The target was the dihydrolipoyllysine-residue acetyltransferase component of the bacterial pyruvate dehydrogenase complex.

Target sequence: MMVTVKLPKLGELAEMAVLLEWRCAPGDVVVEGQALAEMETDKVTTDLPSPVAGKVVELLAGIDDEMTVGDPLLRIDTA

Starting nanobody, numbered sequentially along the chain: QVQLVESGGGLVQAGGSLRLSCAASGSIFSFYTMGWYRQAPGKERELVAAITFLGSTEYADSVKGRFTISRDNAKNTVYLQMNSLKPEDTAVYYCNFEDYVSDSDSPGPDYYWGKGTPVTVSS

Structure prediction before any mutation:
Amino acid sequence: MMVTVKLPKLGELAEMAVLLEWRCAPGDVVVEGQALAEMETDKVTTDLPSPVAGKVVELLAGIDDEMTVGDPLLRIDTA
Amino acid sequence: QVQLVESGGGLVQAGGSLRLSCAASGSIFSFYTMGWYRQAPGKERELVAAITFLGSTEYADSVKGRFTISRDNAKNTVYLQMNSLKPEDTAVYYCNFEDYVSDSDSPGPDYYWGKGTPVTVSS
Repeated sequence: MMVTVKLPKLGELAEMAVLLEWRCAPGDVVVEGQALAEMETDKVTTDLPSPVAGKVVELLAGIDDEMTVGDPLLRIDTA
Repeated sequence: QVQLVESGGGLVQAGGSLRLSCAASGSIFSFYTMGWYRQAPGKERELVAAITFLGSTEYADSVKGRFTISRDNAKNTVYLQMNSLKPEDTAVYYCNFEDYVSDSDSPGPDYYWGKGTPVTVSS
């Protein structure tokens, strides 16, 4: 099953983040909790952990993109 | 559709304890954030506690040290343990789930709110 992961709140009530670096690529198999990307909020830098296990299919955002909570980040095939 | 079912509210003496539960049912992929809000009559709804799927927590200053949020991901359930209750904790408590994973590319999370469970703390 194909799912889209969107930018969540990252342990704070921050509404925006900048994508600094991807820690995965299309074709990678990831597990729940695995770091997918490094994000920077107005206060801290943190890793985005995967909410599901599966295979990364597509990255939907680019390095240095300024993003709002809820913006699409990547697609994962959980099947 | 996702439905939230709250339980555990009621009347309690100051200094007592209550444990709130909120379980989600329906078709869901994953919830990133679960939380509890409260609203007393004549006041704005305020955050009480929130917990991410990795276990990071946030608390309102007024409840730190007295309230503990936890979650059971296997049951899609969030809990609020409320200890050392005070009359100012009297409010309707609402659970909240935020889902940032879906089969759609449309921006924004899906927000889910419970109907609320009243808590009254008598002096």

All structures here were computed, and every effect on binding is a prediction drawn from the modelled interface, not a measurement.

The first candidate swapped in Phe29Leu and Thr33Ser, both in CDR1, and was predicted to bind about as well as the starting design, which remained the lead. Leu29 lost the phenylalanine's contact with target Met1, while Ser33 only grazed target Lys9, as threonine had. Binder Phe31 replaced Tyr32 against target Pro8 and Pro51, so one aromatic ring may have compensated for another.

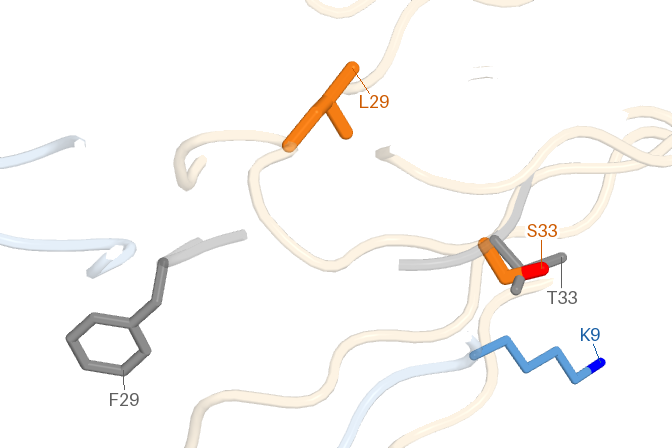
Phe29Leu and Thr33Ser with target Lys9, the old binder laid onto the new pose, showing old side chains in gray, new ones in orange and target residues in blue. In every panel, a dashed line is a polar contact in that particular model; some don't hold up in repeat predictions, and the text doesn't count them.

For the candidate carrying Phe29Leu and the CDR3 mutation Ser102Asn, predicted association was on par with the current lead, and neither was kept. Leu29 again gave up target Met1. Asn102 preserved the serine's backbone pairing with target Thr4 and its hydrogen bond to target Lys6, suggesting that either small polar residue could serve there.

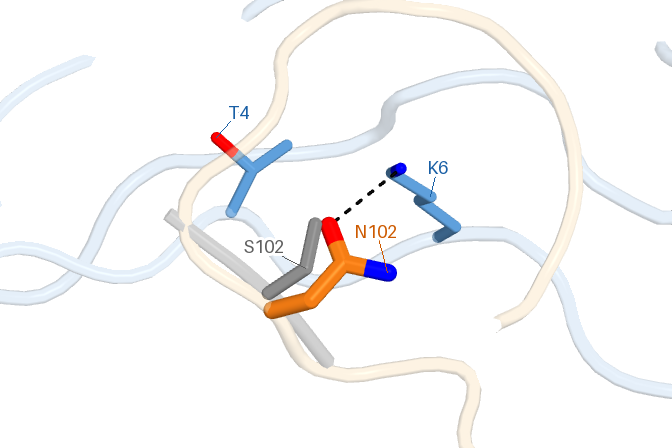
Ser102Asn with target Thr4 and Lys6.

Ser30Asn in CDR1 with Tyr100Met in CDR3 was a predicted loss for binding. Asn30 made new hydrogen bonds to target Glu32 and the Pro51 backbone. Tyr100 had lain against target Lys6, Leu7, Pro8, Val69 and Gly70; methionine kept the backbone bond to Lys6 but packed against Pro8, Leu48 and Pro51. The pose shifted, and binder Ser102 and Ser104 lost their bonds to target Lys6, which may have outweighed the gains.

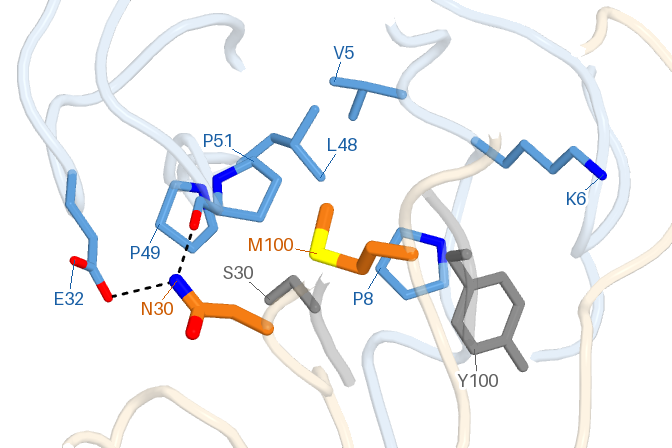
Tyr100Met and Ser30Asn with target Val5, Lys6, Pro8, Glu32, Leu48, Pro49 and Pro51.

The computed affinity of the Leu54Lys and Tyr100Arg variant was far lower than that of the current lead. No reliable pose emerged, so its contacts could not be read. Leu54 in CDR2 had made no lasting contact, whereas Tyr100 had been closely packed. Removing that ring and adding positive charge near target Lys6 and Lys9 were plausible causes.

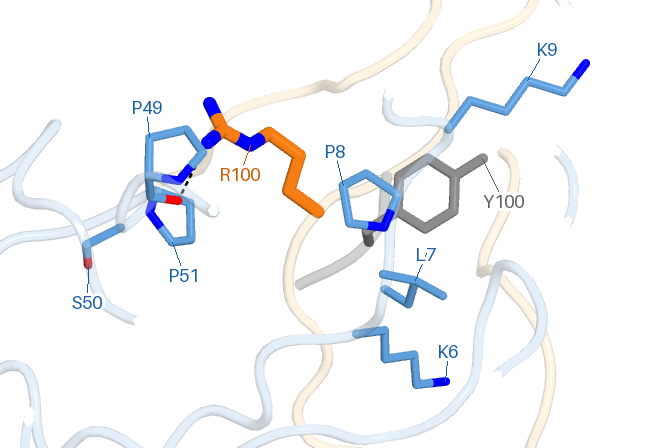
Tyr100Arg with target Lys6, Leu7, Pro8, Lys9, Pro49, Ser50 and Pro51.

With Tyr32Trp and Tyr100Glu in place, the target was predicted to be engaged worse than by the current lead. In CDR1, the larger Trp32 kept target Pro8 and Pro51, added Leu48 and Pro49, and bonded to the Lys9 backbone. Glu100 held on to target Lys6 and Pro8 but lost Leu7, Val69 and Gly70. A carboxylate was probably a poor substitute for a ring on this largely nonpolar patch.

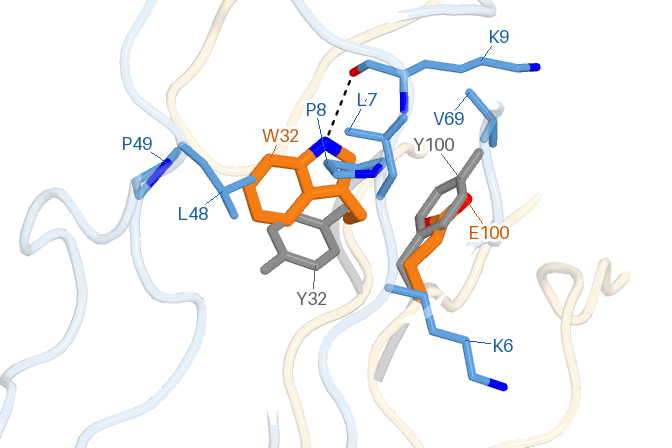
Tyr100Glu and Tyr32Trp with target Lys6, Leu7, Pro8, Lys9, Leu48, Pro49 and Val69.

In the presence of Thr52Asn in CDR2 and Asp99Leu in CDR3, modelled binding appeared enhanced, and this candidate became the current lead. Asn52, much like threonine, only skirted the target's Lys9 to Gly11 loop, and position 99 had no stable contact before or after. Elsewhere, binder Ser30 gained hydrogen bonds to target Glu32 and Pro51, while Tyr100 left target Gly70. The mutated residues' own contacts did not explain the gain.

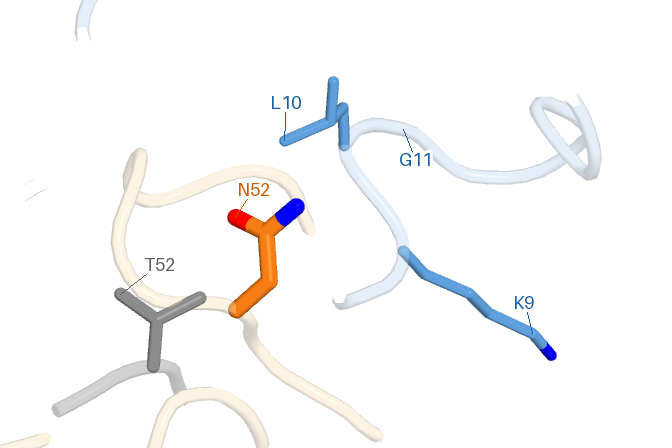
Thr52Asn with target Lys9, Leu10 and Gly11.

Swapping in Asn52Asp and Gly108Pro gave a weaker predicted binder. Asp52 gained a hydrogen bond to the backbone of target Gly11, but Pro108 in CDR3 lost the glycine's backbone pairing with target Gly70. Proline has no amide hydrogen and restricts the chain, which could account for that. Binder Phe53 and Leu54 also came away from target Leu10 and Thr46, respectively.

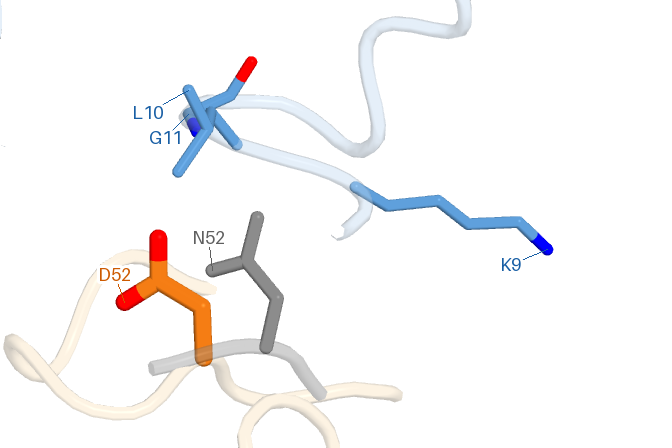
Asn52Asp with target Lys9, Leu10 and Gly11.

For the candidate carrying Phe29Leu and the CDR2 mutation Thr57Val, predicted association was disfavored relative to the current lead. Phe29 had rested on target Met1, Val3 and Val52, whereas leucine only brushed the valines. Val57 lost a faint contact with target Glu12. Binder Phe31 moved onto target Val5, Pro8 and Leu48 as Ser30 let go of target Pro51. Since Phe29Leu had been tolerated in earlier pairings, the cause was unclear.

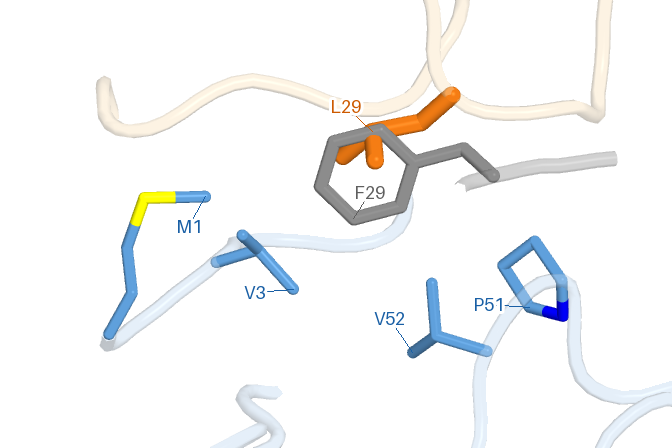
Phe29Leu with target Met1, Val3, Pro51 and Val52.

Tyr32Phe with Ser104Gly was a computed loss for binding. In the current lead, Tyr32 lay against target Pro8, Leu48, Pro49 and Pro51 and bonded to the Pro49 backbone. Phenylalanine, lacking the hydroxyl, held none of these contacts. Gly104 in CDR3 lost the serine's backbone bond to target Lys6, perhaps through added flexibility. Either mutation could have been responsible.

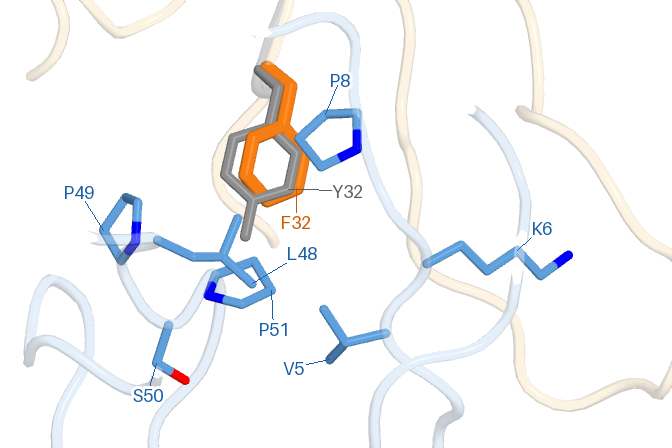
Tyr32Phe with target Val5, Lys6, Pro8, Leu48, Pro49, Ser50 and Pro51.

The Phe29Ser and Thr57Phe variant had a higher predicted affinity than the current lead, and took its place. Ser29 abandoned target Met1, Val3 and Val52, and Phe57 merely grazed target Leu13 where threonine had grazed Glu12. Binder Phe31 settled onto target Val5 and Pro8 as Tyr32 left Pro8. A similar rearrangement had accompanied the loss with Phe29Leu and Thr57Val, so the contacts did not account for the gain, though they suggested that Phe29 was dispensable.

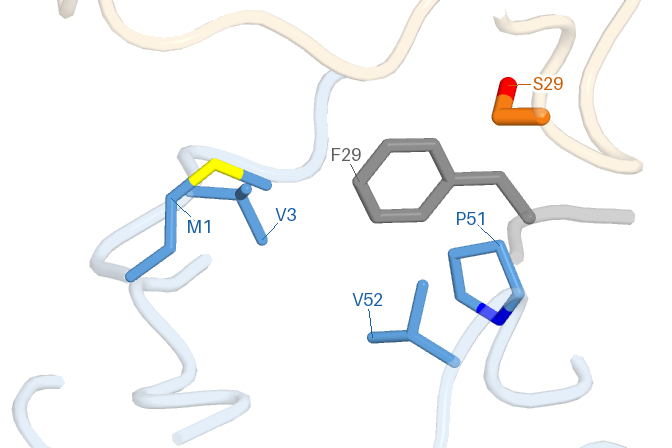
Phe29Ser with target Met1, Val3, Pro51 and Val52.

With Asp103Ser and Pro107Leu in CDR3, the target was predicted to be engaged about as well as by the current lead, which was retained. Position 103 stayed at the fringe of target Met2. Leu107 packed against target Pro72, which proline had hardly reached, but this extra nonpolar contact brought the pair no evident benefit.

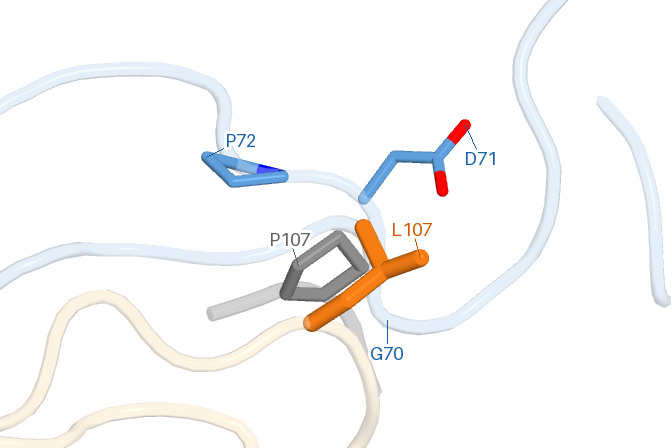
Pro107Leu with target Gly70, Asp71 and Pro72.

In the presence of Gly108Asn and Pro109Glu, modelled binding appeared diminished. Gly108 had bonded through its backbone to target Lys6 and Gly70, with Pro109 close to target Val69 and Gly70; neither replacement stayed in contact. Binder Ser104 moved from target Lys6 to Met2, Ser106 lost Lys6 as well, and Asp105 lost its salt bridge to target Arg75. The glycine and proline may have shaped the loop that supported these bonds.

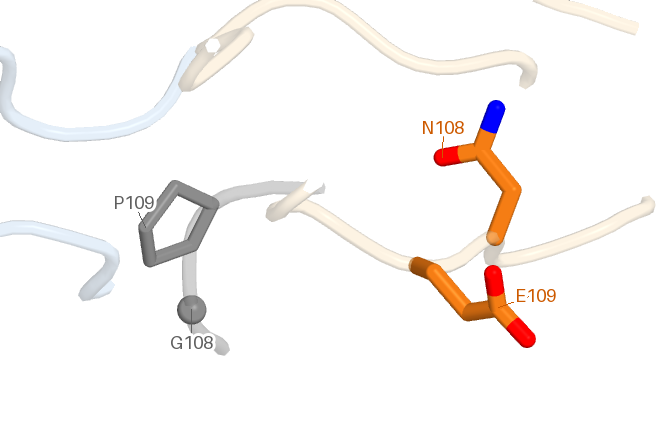
Gly108Asn and Pro109Glu, with the old binder laid onto the new pose and no target residue near enough to draw.

Swapping in Phe31Ile and Thr33Gln produced a much weaker predicted binder. Phe31 had covered target Val5, Pro8, Leu48, Pro49 and Pro51, of which isoleucine kept only Pro8 and Pro51. Gln33 lay against target Lys9 as threonine had, but binder Asn52 lost its bond to the backbone of target Leu10. Branching at position 31 or extra bulk at 33 might have disturbed the fit, despite added contacts from binder Tyr100 and Ser102.

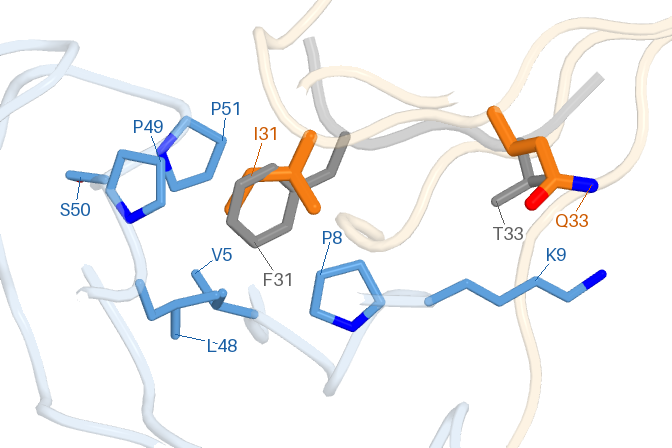
Phe31Ile and Thr33Gln with target Val5, Pro8, Lys9, Leu48, Pro49, Ser50 and Pro51.

For the candidate carrying Val101Ser and Gly108Trp, predicted association was strongly disfavored relative to the current lead. Val101 in CDR3 had packed against target Val3 and Pro51, which the smaller, polar serine scarcely reached. Trp108 kept the backbone bonds to target Lys6 and Gly70, and binder Pro109 gained packing on target Val69 and Gly70. The lost hydrophobic contact was thus the more visible explanation, although strain from tryptophan could not be excluded.

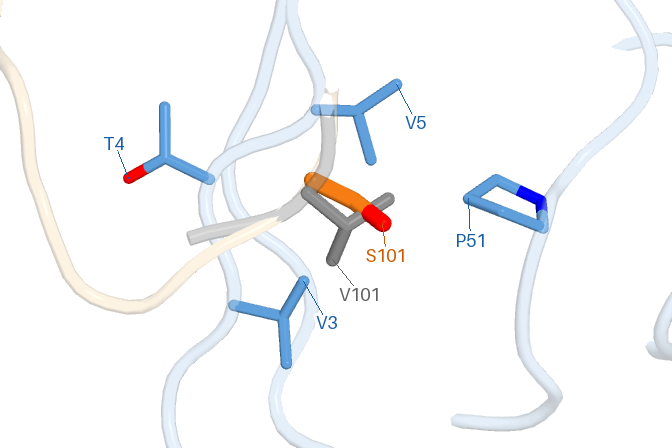
Val101Ser with target Val3, Thr4, Val5 and Pro51.

Asn52Arg with Ser56Arg, both in CDR2, was a large predicted loss for binding, and left no dependable pose. By then Asn52 was hydrogen-bonding to the backbone of target Lys9 and Leu10 and resting against Leu13, while Ser56 lightly touched target Gly11 to Leu13. Long, positive side chains may have crowded this loop or been repelled by target Lys9, even with Glu12 nearby.

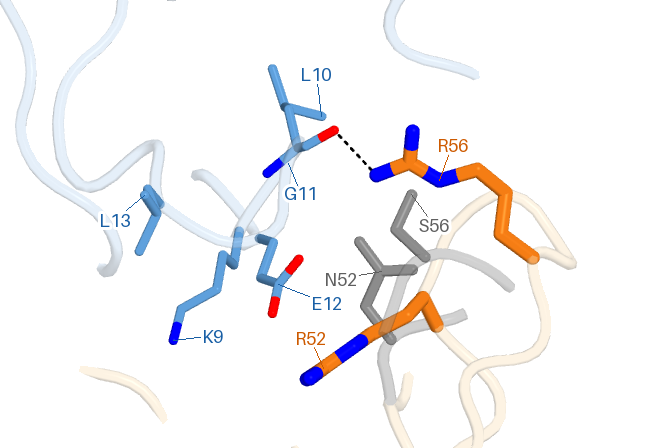
Asn52Arg and Ser56Arg with target Lys9, Leu10, Gly11, Glu12 and Leu13.

The computed affinity of the Phe31Leu and Ser106Glu variant was higher than that of the current lead, and both mutations were carried forward. Leu31 kept only target Pro49 and Pro51, so broad coverage by a ring was apparently unnecessary. Binder Phe53 gained target Leu10, while Ser30 lost its bond to target Pro51. Glu106 in CDR3 retained the backbone bond to target Lys6. Its negative charge may have suited that lysine, but no salt bridge appeared, and neither mutation could be credited alone.

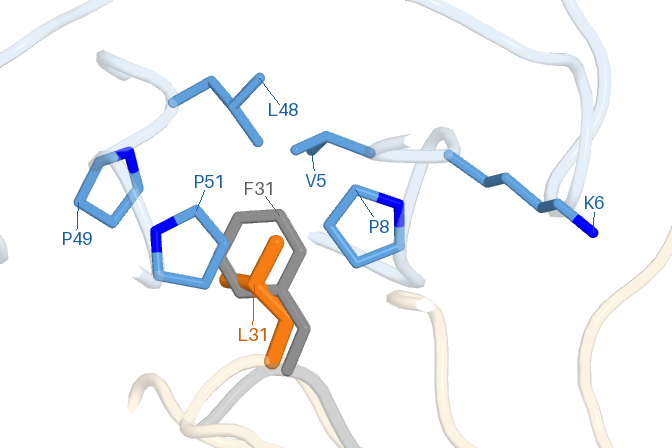
Phe31Leu with target Val5, Lys6, Pro8, Pro49 and Pro51.

With Tyr100Lys and Gly108Asp in place, the target was predicted to be engaged far worse than by the current lead, and no trustworthy pose was found. Tyr100 had packed against target Lys6, Pro8 and Val69, and Gly108 had bonded to target Lys6 and Gly70. Lysine removed the ring and brought like charge toward Lys6, while aspartate may have distorted the loop.

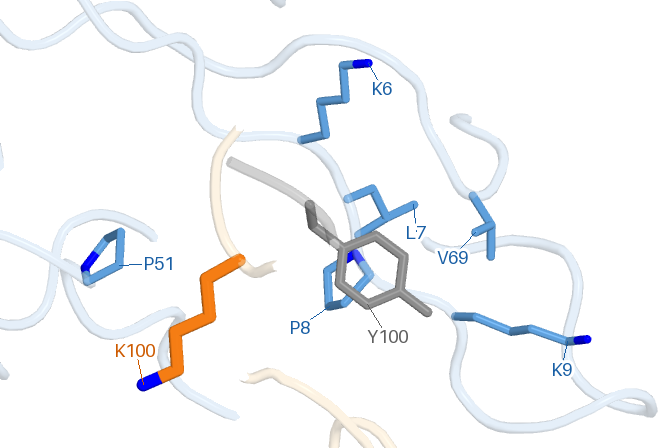
Tyr100Lys with target Lys6, Leu7, Pro8, Lys9, Pro51 and Val69.

The best design overall carried Phe29Ser, Phe31Leu, Thr52Asn, Thr57Phe, Asp99Leu and Ser106Glu. It was predicted to bind far better than the starting nanobody, with a confidently modelled interface.

Final sequence: QVQLVESGGGLVQAGGSLRLSCAASGSISSLYTMGWYRQAPGKERELVAAINFLGSFEYADSVKGRFTISRDNAKNTVYLQMNSLKPEDTAVYYCNFELYVSDSDEPGPDYYWGKGTPVTVSS

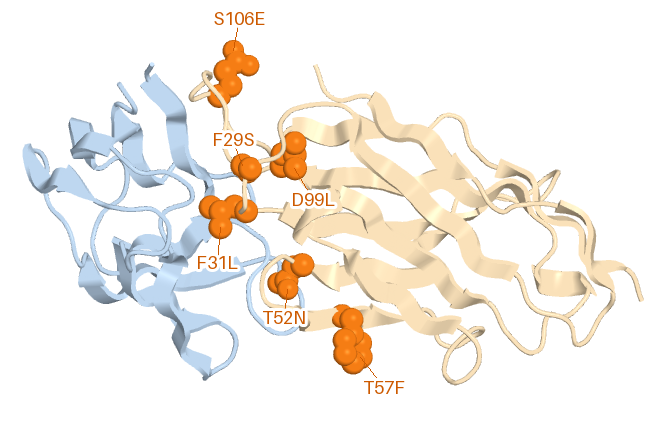
The whole final complex, with the target in pale blue, the binder in pale orange and side chains that differ from the start as orange spheres.

The predictions favored a CDR3 running along the target's Thr4 to Lys6 strand, with backbone bonds from binder positions 100, 102, 104, 106 and 108, the last also pairing with target Gly70. They favored tyrosine at binder position 100 against target Lys6, Pro8 and Val69, hydrophobic valine at 101 against target Val3 and Pro51, a small polar residue at 102, and glycine and proline at 108 and 109. Binder Glu98 supplied a salt bridge to target Lys9.

Around this core, the favored design placed binder Leu31 and Phe53 on the target's proline-rich surface, Phe53 and Leu54 on target Leu10, and the compact amide of Asn52 against the backbone of target Lys9 and Leu10. Binder positions 29, 103 and 107 looked more permissive.

The predictions argued against replacing binder Tyr100 or Gly108, making position 101 polar, or adding lysine or arginine in CDR2 or at position 100. Because mutations always came in pairs, these preferences remained inferences about the individual positions.